A tryptophan sits just past a run of prolines in a loop of our target, a bacterial nucleotidyltransferase domain-containing protein. Such a stretch offers both greasy rings and backbone groups that can take hydrogen bonds. We start with an 82-residue helical minibinder and alter it step by step, comparing each variant with the running best. All structures and binding effects here are computed, not measured, and may be mistaken.

The target: MGWPQLNHARMPVVLKEIPPLPPGWLKVSEHRERWECLRREAQEEARRLARILVDEYGALRVWLIGSTAGVWIFHEYSDVDIVVEGLDDRTFTRAWTRVPDLSRFRIDLRPRDELSDERWARLIPRPVLLAERP

The starting binder: SQIDELVKYMQEEPDREEAAEYIAAALSWIRSQLSEEDSLEFVRQLAREARASGSQNAIDILRRGAKLHGYTEEDIEDFFAQ

Predicted starting complex, target first:
């Protein structure tokens, strides 16, 4: 029968493996304007990629989540987090291997069904709809 | 650990505003290195350790830094809830 649930399901994340902060970030004021400019550029790029995902790959809907979506600091190491609905696995894999190469930003492309509905409902910031198939 | 180092920094830093800005940047860095789910868990663990430290300075800096990072007041209360 099934194994009892082991302690592994409750183990904390191993946090010592996180690289230290980049040098110079102690003076955030020196970076604030640059980071805001980057976020706006990333948002525009995300809209462009979302249109491609709809028009060329047939995505049903494309969403922006994470720091690019508005409330988090977005810096040169941040990913642009894009969630795609309506691609089968084969088409998603093609998109996943090709679409990030169209951008100077680091693109994290994920299928919508990778996220549970419960997780989706709790995302902060709330997902922003970038594009939708007509 | 990064959590131990951040808590120590928050306990010892006298300039709360500067410390809060650094914490906001640290949270953004963490978000870039972990999944969203693990990033939220990181902040929860950081809040737990800040409380466990007994330092009101650490708690205040973390709350301020989380707000500067972009969390809502409701989110911040949830991080510190139990």
């Amino acid at each position: 029968m099934g194994w009892p649930q082991l302690n592994h399901a409750r183990m904390p994340v191993v946090l010592k493996e996180i690289p230290p902060l980049p040098p110079g970030w102690l003076k955030v004021s020196e970076h604030r304007e640059r980071w805001e400019c980057l976020r706006r550029e990333a948002q525009e790029e995300a809209r462009r990629l979302a249109r491609i995902l709809v028009d060329e790959y047939g995505a049903l809907r494309v969403w922006l989540i994470g720091s690019t979506a508005g409330v988090w600091i977005f810096h040169e190491y941040s990913d642009v987090d894009i969630v795609v609905e309506g691609l089968d696995d084969r088409t998603f894999t093609r998109a996943w291997t090709r679409v990030p190469d169209l951008s100077r930003f680091r693109i994290d492309l994920r299928p919508r069904d990778e996220l549970s509905d419960e997780r989706w409902a709790r995302l902060i910031p709330r997902p922003v709809l970038l594009a939708e198939r007509p | 650990s990064q959590i131990d180092e951040l808590v120590k920094y928050m306990q010892e830093e006298p300039d709360r505003e500067e410390a809060a800005e650094y914490i906001a940047a640290a949270l953004s860095w963490i978000r870039s290195q972990l999944s969203e789910e693990d990033s939220l868990e990181f902040v929860r663990q950081l809040a737990r350790e800040a409380r466990a430290s007994g330092s009101q300075n650490a708690i205040d800096i973390l709350r301020r830094g989380a707000k500067l990072h972009g969390y809502t007041e409701e989110d911040i209360e949830d991080f510190f809830a139990q």

Every change is in the binder.

## Step 1: Ser1 and Ser28

We begin with p.Ser1Lys/p.Ser28Thr, at the N-terminus and in helix 2. The starting design has no reliable placement on the target, so neither serine has known partners. The variant is predicted to associate less readily. Its placement is also uncertain, leaving no contacts to explain why.

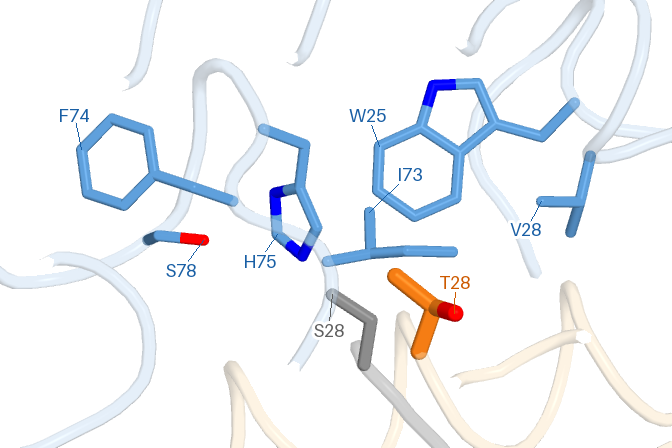
The p.Ser28Thr site near target Ile73 and His75, with the old side chain gray, the new one orange and target residues blue. Each close-up shows one of several predicted models, with close polar atoms joined by dashes; only those that persist from model to model count as bonds in the text.

## Step 2: Tyr22

Next is p.Tyr22Asn in helix 2, again with no known contacts to start from. It makes for a far better predicted binder and becomes the running best. The binder now has a defined position, with Asn22 resting against target Leu26 and hydrogen bonding to the backbone of Leu26 and Val28. A compact amide probably fits this backbone where a bulky ring cannot.

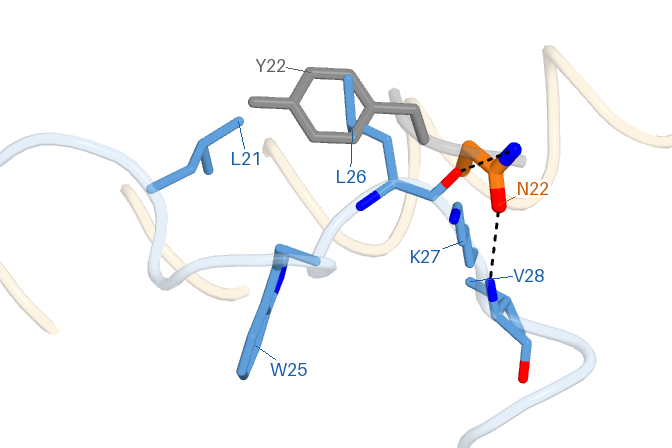
The p.Tyr22Asn site with target Leu26, Lys27 and Val28.

## Step 3: Asn22

With p.Asn22Lys we replace that backbone-bonding amide. Predicted binding worsens. Lysine still touches target Leu26, but the hydrogen bonds vanish, as do contacts from binder Tyr9, Ala25 and Ala26. Being polar is apparently not enough: length and geometry seem to matter.

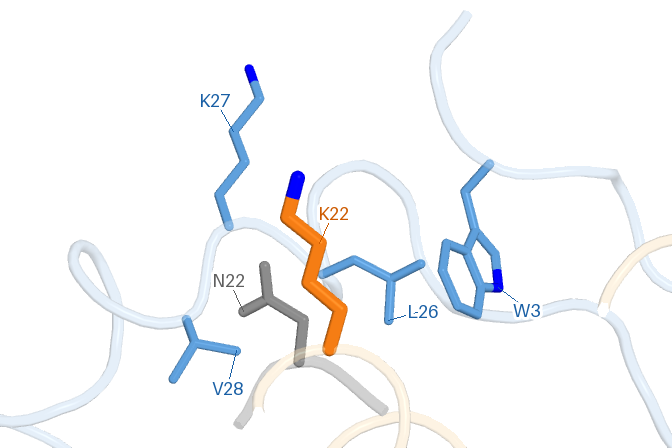
The p.Asn22Lys site with target Leu26, Lys27 and Val28.

## Step 4: Ser28

Binder Ser28 lies against target Ile73 and hydrogen bonds to His75. Changing it with p.Ser28Leu is predicted to impair binding severely. The model can no longer place the binder with confidence. Leucine lacks a hydroxyl and may be too large for the space.

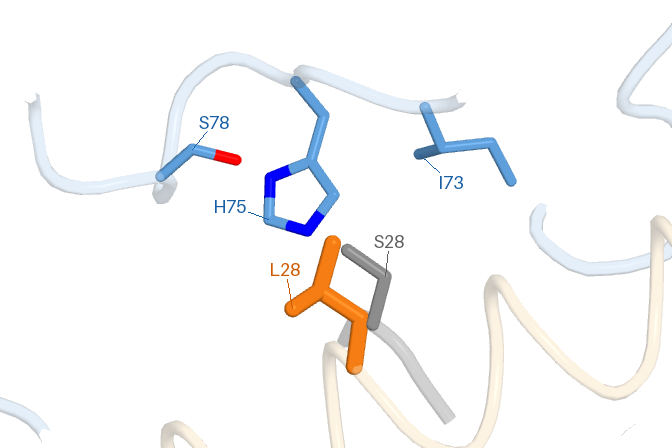
The p.Ser28Leu site with target Ile73, His75 and Ser78.

## Step 5: Ser28 again

Swapping in p.Ser28Val, at the same serine beside target Ile73 and His75, is expected to leave a far weaker binder. Placement is again uncertain. Even a smaller hydrophobic group fails, suggesting a need for serine's size, its hydroxyl or both.

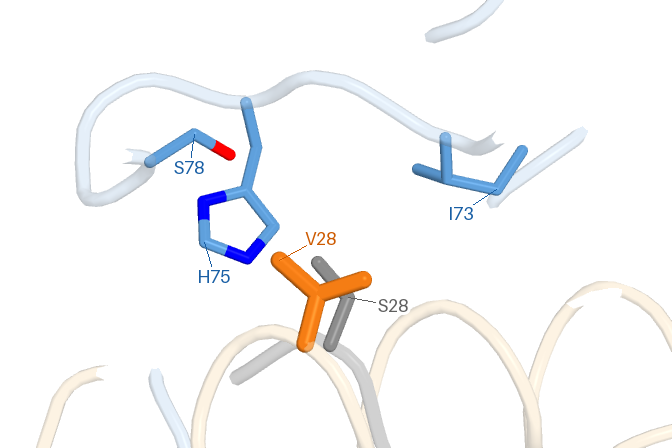
The p.Ser28Val site with target Ile73, His75 and Ser78.

## Step 6: Glu21 and Ala26

In helix 2, p.Glu21Asp/p.Ala26Gly alters a glutamate that forms a salt bridge with target Arg32 and an alanine that touches target Leu21. The variant is predicted to associate far less readily, and has no dependable pose. Aspartate may fall short of the arginine, while glycine removes a methyl group and can loosen a helix. Either could be responsible.

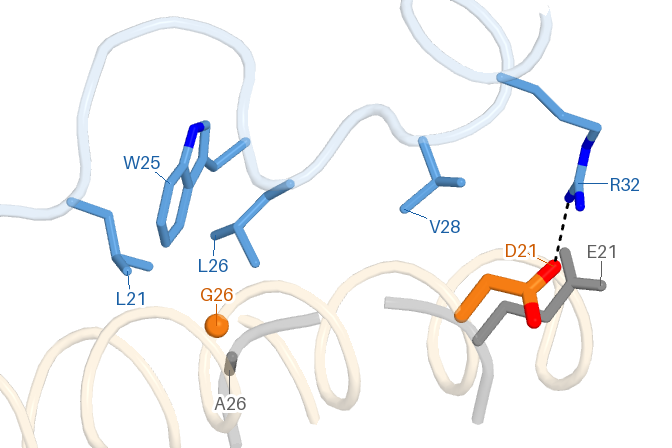
The p.Glu21Asp/p.Ala26Gly sites with target Leu21 and Arg32.

## Step 7: Glu41

In helix 3, p.Glu41Leu replaces a side chain resting on target Val13. This makes for an essentially unchanged binder in the model, so we keep glutamate. Leucine only grazes target Leu15, apparently burying too little surface to help.

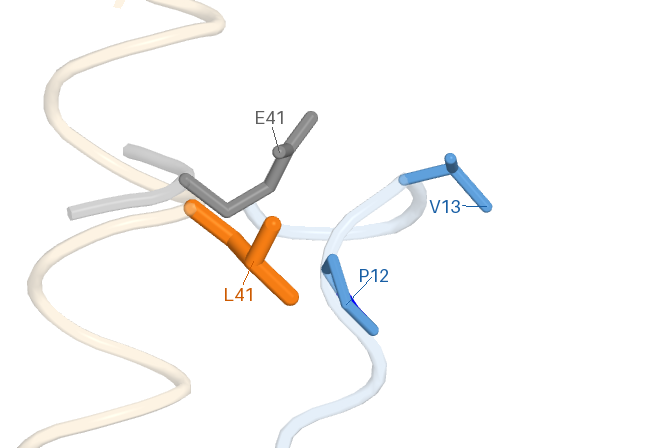
The p.Glu41Leu site with target Pro12 and Val13.

## Step 8: Trp29 and Arg31

Now comes p.Trp29Tyr/p.Arg31Ile. Binder Trp29 spreads over target Pro19 through Pro22, Trp25 and Tyr77, and hydrogen bonds to the Pro19 backbone. Arg31 has no lasting partner.

Predicted binding worsens. Tyrosine keeps much of the patch but loses Pro19 and Pro20, and Ile31 makes no steady contact. Binder Glu36 also loses its salt bridge with target Arg119. The smaller ring's reach may matter, but the pair leaves the cause open.

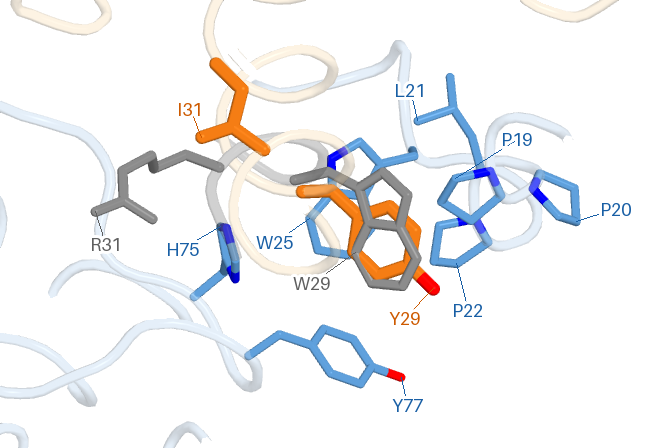
The p.Trp29Tyr/p.Arg31Ile sites with target Pro19, Pro20, Trp25 and Tyr77.

## Step 9: Ile30

Binder Ile30, in helix 2, touches target Ile18. Changing it with p.Ile30Tyr is predicted to improve binding, and gives us a new running best. Tyrosine covers target Ile18, Pro19 and Leu21 and hydrogen bonds to the Pro19 backbone, while binder Gln2 and Trp29 give up their bonds there. A broad ring with a polar tip seems well matched to this greasy loop.

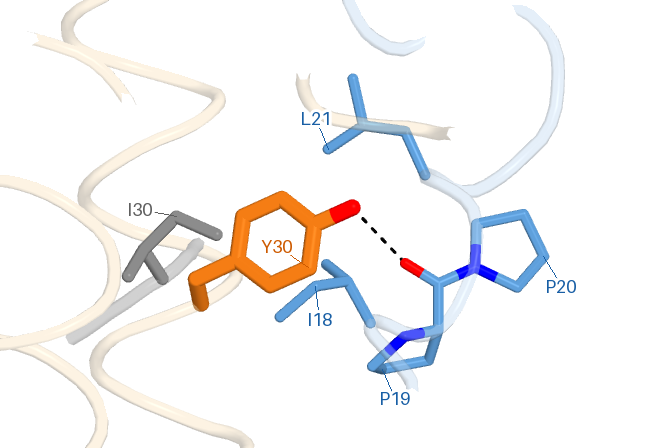
The p.Ile30Tyr site with target Ile18, Pro19 and Leu21.

## Step 10: Glu5

Glu5, in helix 1, has no persistent target contact. Swapping in p.Glu5Tyr is expected to leave an about equally good binder, and is not kept. The ring reaches target Leu26, but binder Tyr30 no longer rests on Pro19, so gains and losses may cancel.

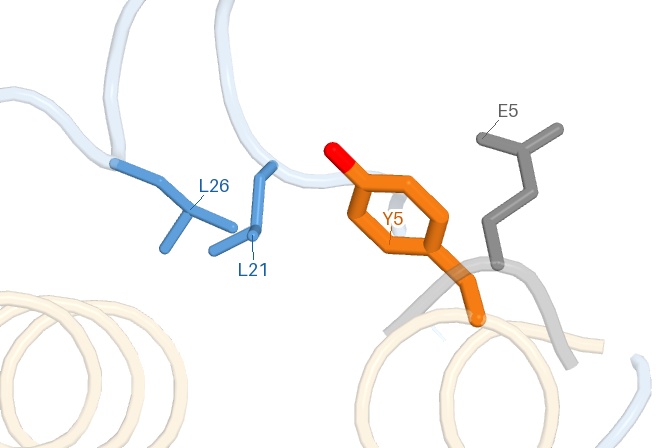
The p.Glu5Tyr site with target Leu21 and Leu26.

## Step 11: Ala24

With p.Ala24Gly we trim a helix 2 residue that just brushes target Ile73. The variant is predicted to associate about as readily as the running best, which stands. Glycine brushes Ile73 too, so the methyl group probably contributes little.

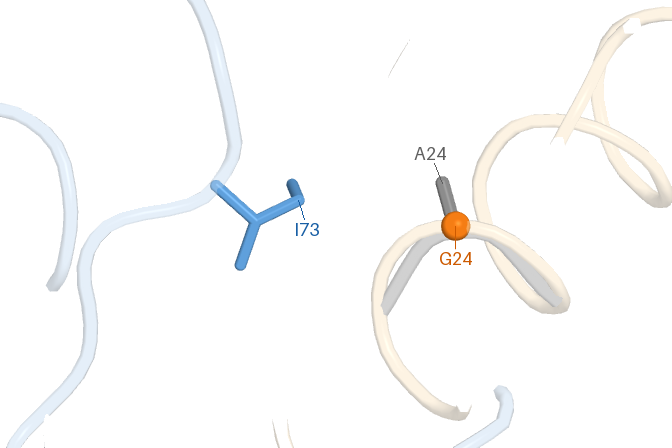
The p.Ala24Gly site with target Ile73.

## Step 12: Asn22 and Ser32

The pair p.Asn22Ile/p.Ser32Met replaces the asparagine bonded to the target's Leu26 and Val28 backbone, and a serine lying against target Tyr77. It makes for a far worse predicted binder, with no trustworthy placement. Isoleucine cannot form side-chain hydrogen bonds, which fits the earlier results at position 22, though methionine may also crowd Tyr77.

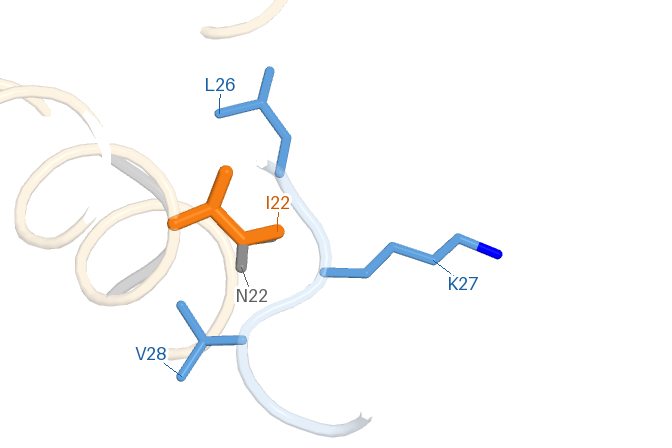
The p.Asn22Ile site with target Leu26, Lys27 and Val28, the variant overlaid on the earlier design's pose.

## Step 13: Trp29 and Tyr71

Here we try p.Trp29Tyr/p.Tyr71Phe. Binder Trp29 now touches target Leu21, Pro22, Trp25 and Tyr77, while Tyr71, in a loop, has no steady partner. Predicted binding improves, and both changes enter the running best.

Tyr29 keeps those contacts and adds a hydrogen bond from its backbone to target His75. Phe71 settles against target Trp3. Unlike in step 8, position 29 has no hold on Pro19 to lose, since Tyr30 has taken that role. This may explain the different outcome, but the accompanying change differs too, so neither residue earns sole credit.

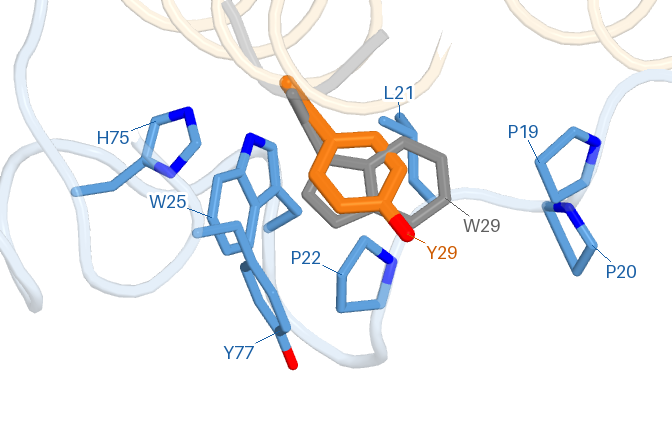
The p.Trp29Tyr site with target Leu21, Pro22, Trp25, His75 and Tyr77.

## Step 14: Asp78

Asp78, in helix 5, only skims target Leu6. Changing it with p.Asp78Tyr makes little difference to computed binding, and we leave it behind. Tyrosine lies against Leu6 and hydrogen bonds to its backbone, so the contacts do not explain the flat result.

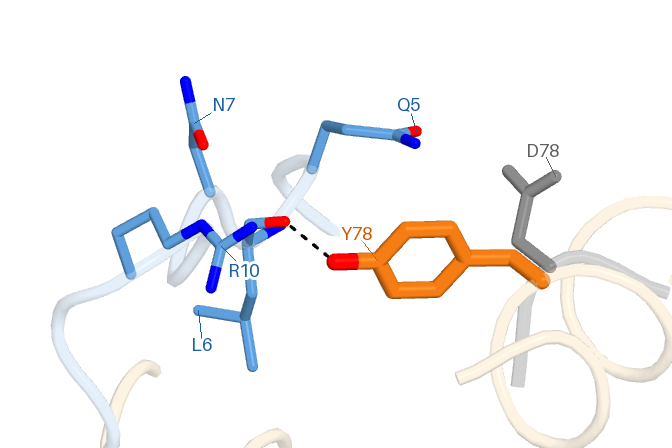
The p.Asp78Tyr site with target Leu6 and Arg10.

## Step 15: Leu6 and Glu41

Binder Leu6 touches target Leu26, and Glu41 touches target Val13 and Leu15. Swapping in p.Leu6Tyr/p.Glu41Val is expected to leave a comparable binder, so neither change stays. Tyr6 shifts to target Leu21 and Val41 adds Val14, but binder Gln2, Tyr30 and Gln45 lose hydrogen bonds to the target backbone. It looks like an even trade.

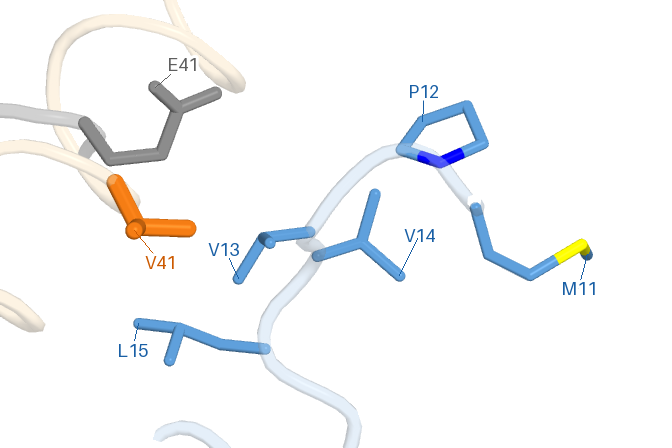
The p.Glu41Val site with target Val13, Val14 and Leu15.

## Step 16: Asp75

With p.Asp75Glu we lengthen a helix 5 side chain that meets target Leu6. The variant is predicted to associate about as readily, and is set aside. Glutamate has no steady contact, while the binder's Ser32 backbone gains a hydrogen bond to target Arg106. The original contact seems dispensable.

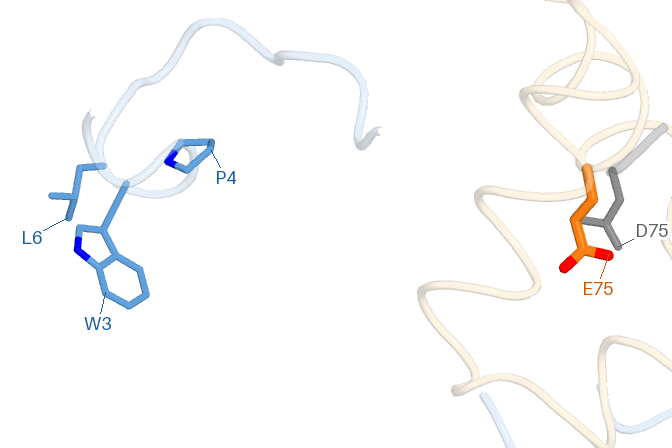
The p.Asp75Glu site with target Trp3, Pro4 and Leu6.

## Step 17: Phe42

In helix 3, p.Phe42Trp enlarges a ring resting on target Ile18. Modelled binding is much the same, so phenylalanine stays. Tryptophan also reaches target Leu15, perhaps offset by binder Ile3 leaving Ile18 and Gln45 losing its bond to Val13.

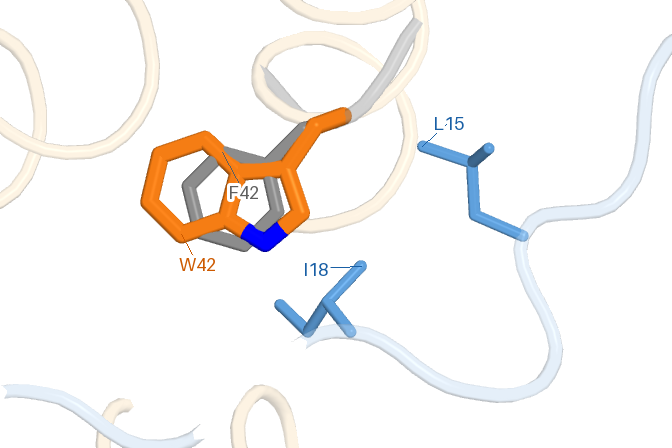
The p.Phe42Trp site with target Leu15 and Ile18.

## Step 18: Phe42 again

With p.Phe42His, the ring against target Ile18 becomes smaller and more polar. Predicted binding holds, as does the running best. Histidine keeps the contact, suggesting that this position accepts varied rings.

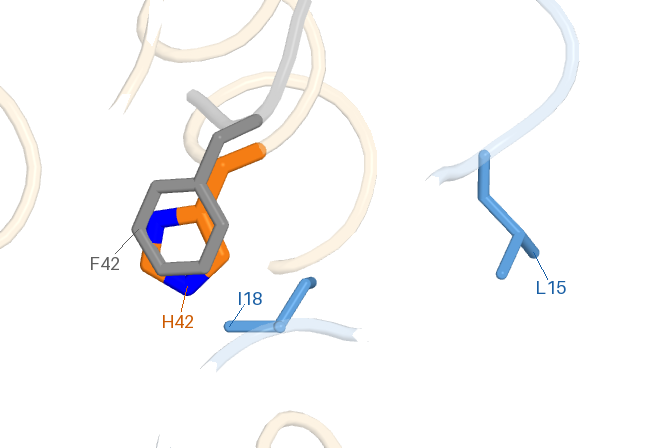
The p.Phe42His site with target Leu15 and Ile18.

## Step 19: Glu5 and Arg51

The pair p.Glu5Tyr/p.Arg51Lys alters residues in helices 1 and 3 that lack steady target contacts. It is predicted to make little difference to binding and is not kept. Tyr5 again finds target Leu26, and Lys51 finds no lasting partner. Binder Gln2 and Ile3 lose contacts, possibly cancelling any gain.

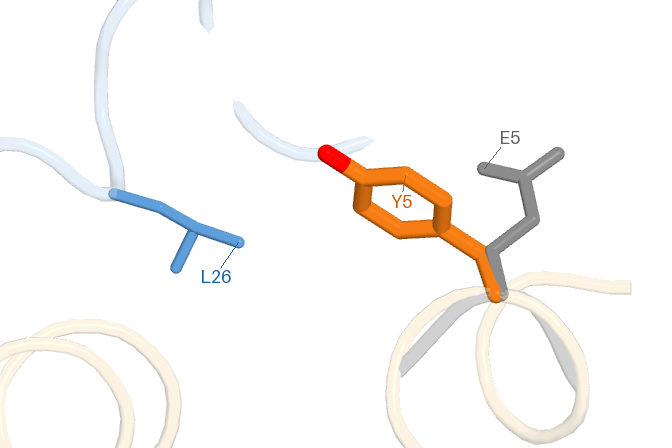
The p.Glu5Tyr site with target Leu26.

## What this target wants

The best design is the one from step 13, carrying p.Tyr22Asn/p.Trp29Tyr/p.Ile30Tyr/p.Tyr71Phe. It is predicted to bind far better than the start, with a confidently modelled interface.

Its sequence: SQIDELVKYMQEEPDREEAAENIAAALSYYRSQLSEEDSLEFVRQLAREARASGSQNAIDILRRGAKLHGFTEEDIEDFFAQ

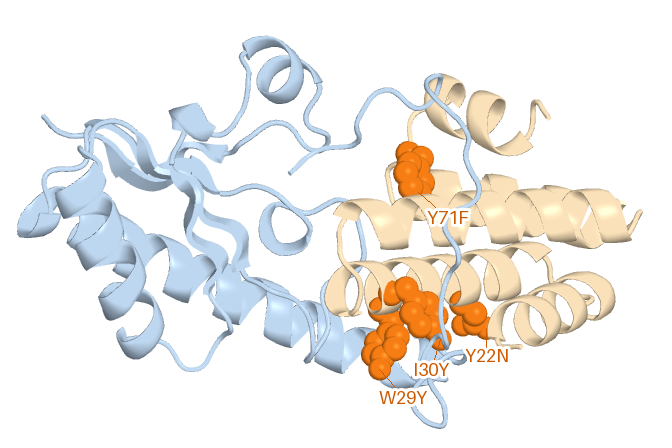
The final complex, with the target pale blue, the binder pale orange and side chains that differ from the start as orange spheres.

The predictions favor an interface built around binder helix 2. Position 22 wants asparagine to bond with the target backbone from Leu26 to Val28, and position 28 wants a small serine beside target Ile73 and His75. Aromatic rings suit positions 29 and 30, one against target Trp25 and Tyr77, the other along Ile18, Pro19 and Leu21. Glu21, paired with target Arg32, and Ala26 are worth retaining, and Phe71 against target Trp3 accompanies Tyr29, although each pair was only tested together.

The predictions argue against long or hydrophobic replacements at 22 and greasy ones at 28. Positions 5, 41, 42, 75 and 78 tolerate the changes tried, but extra contacts there bring no clear predicted gain. This target appears to reward small polar side chains placed precisely, with aromatic rings covering the proline-rich loop beside them.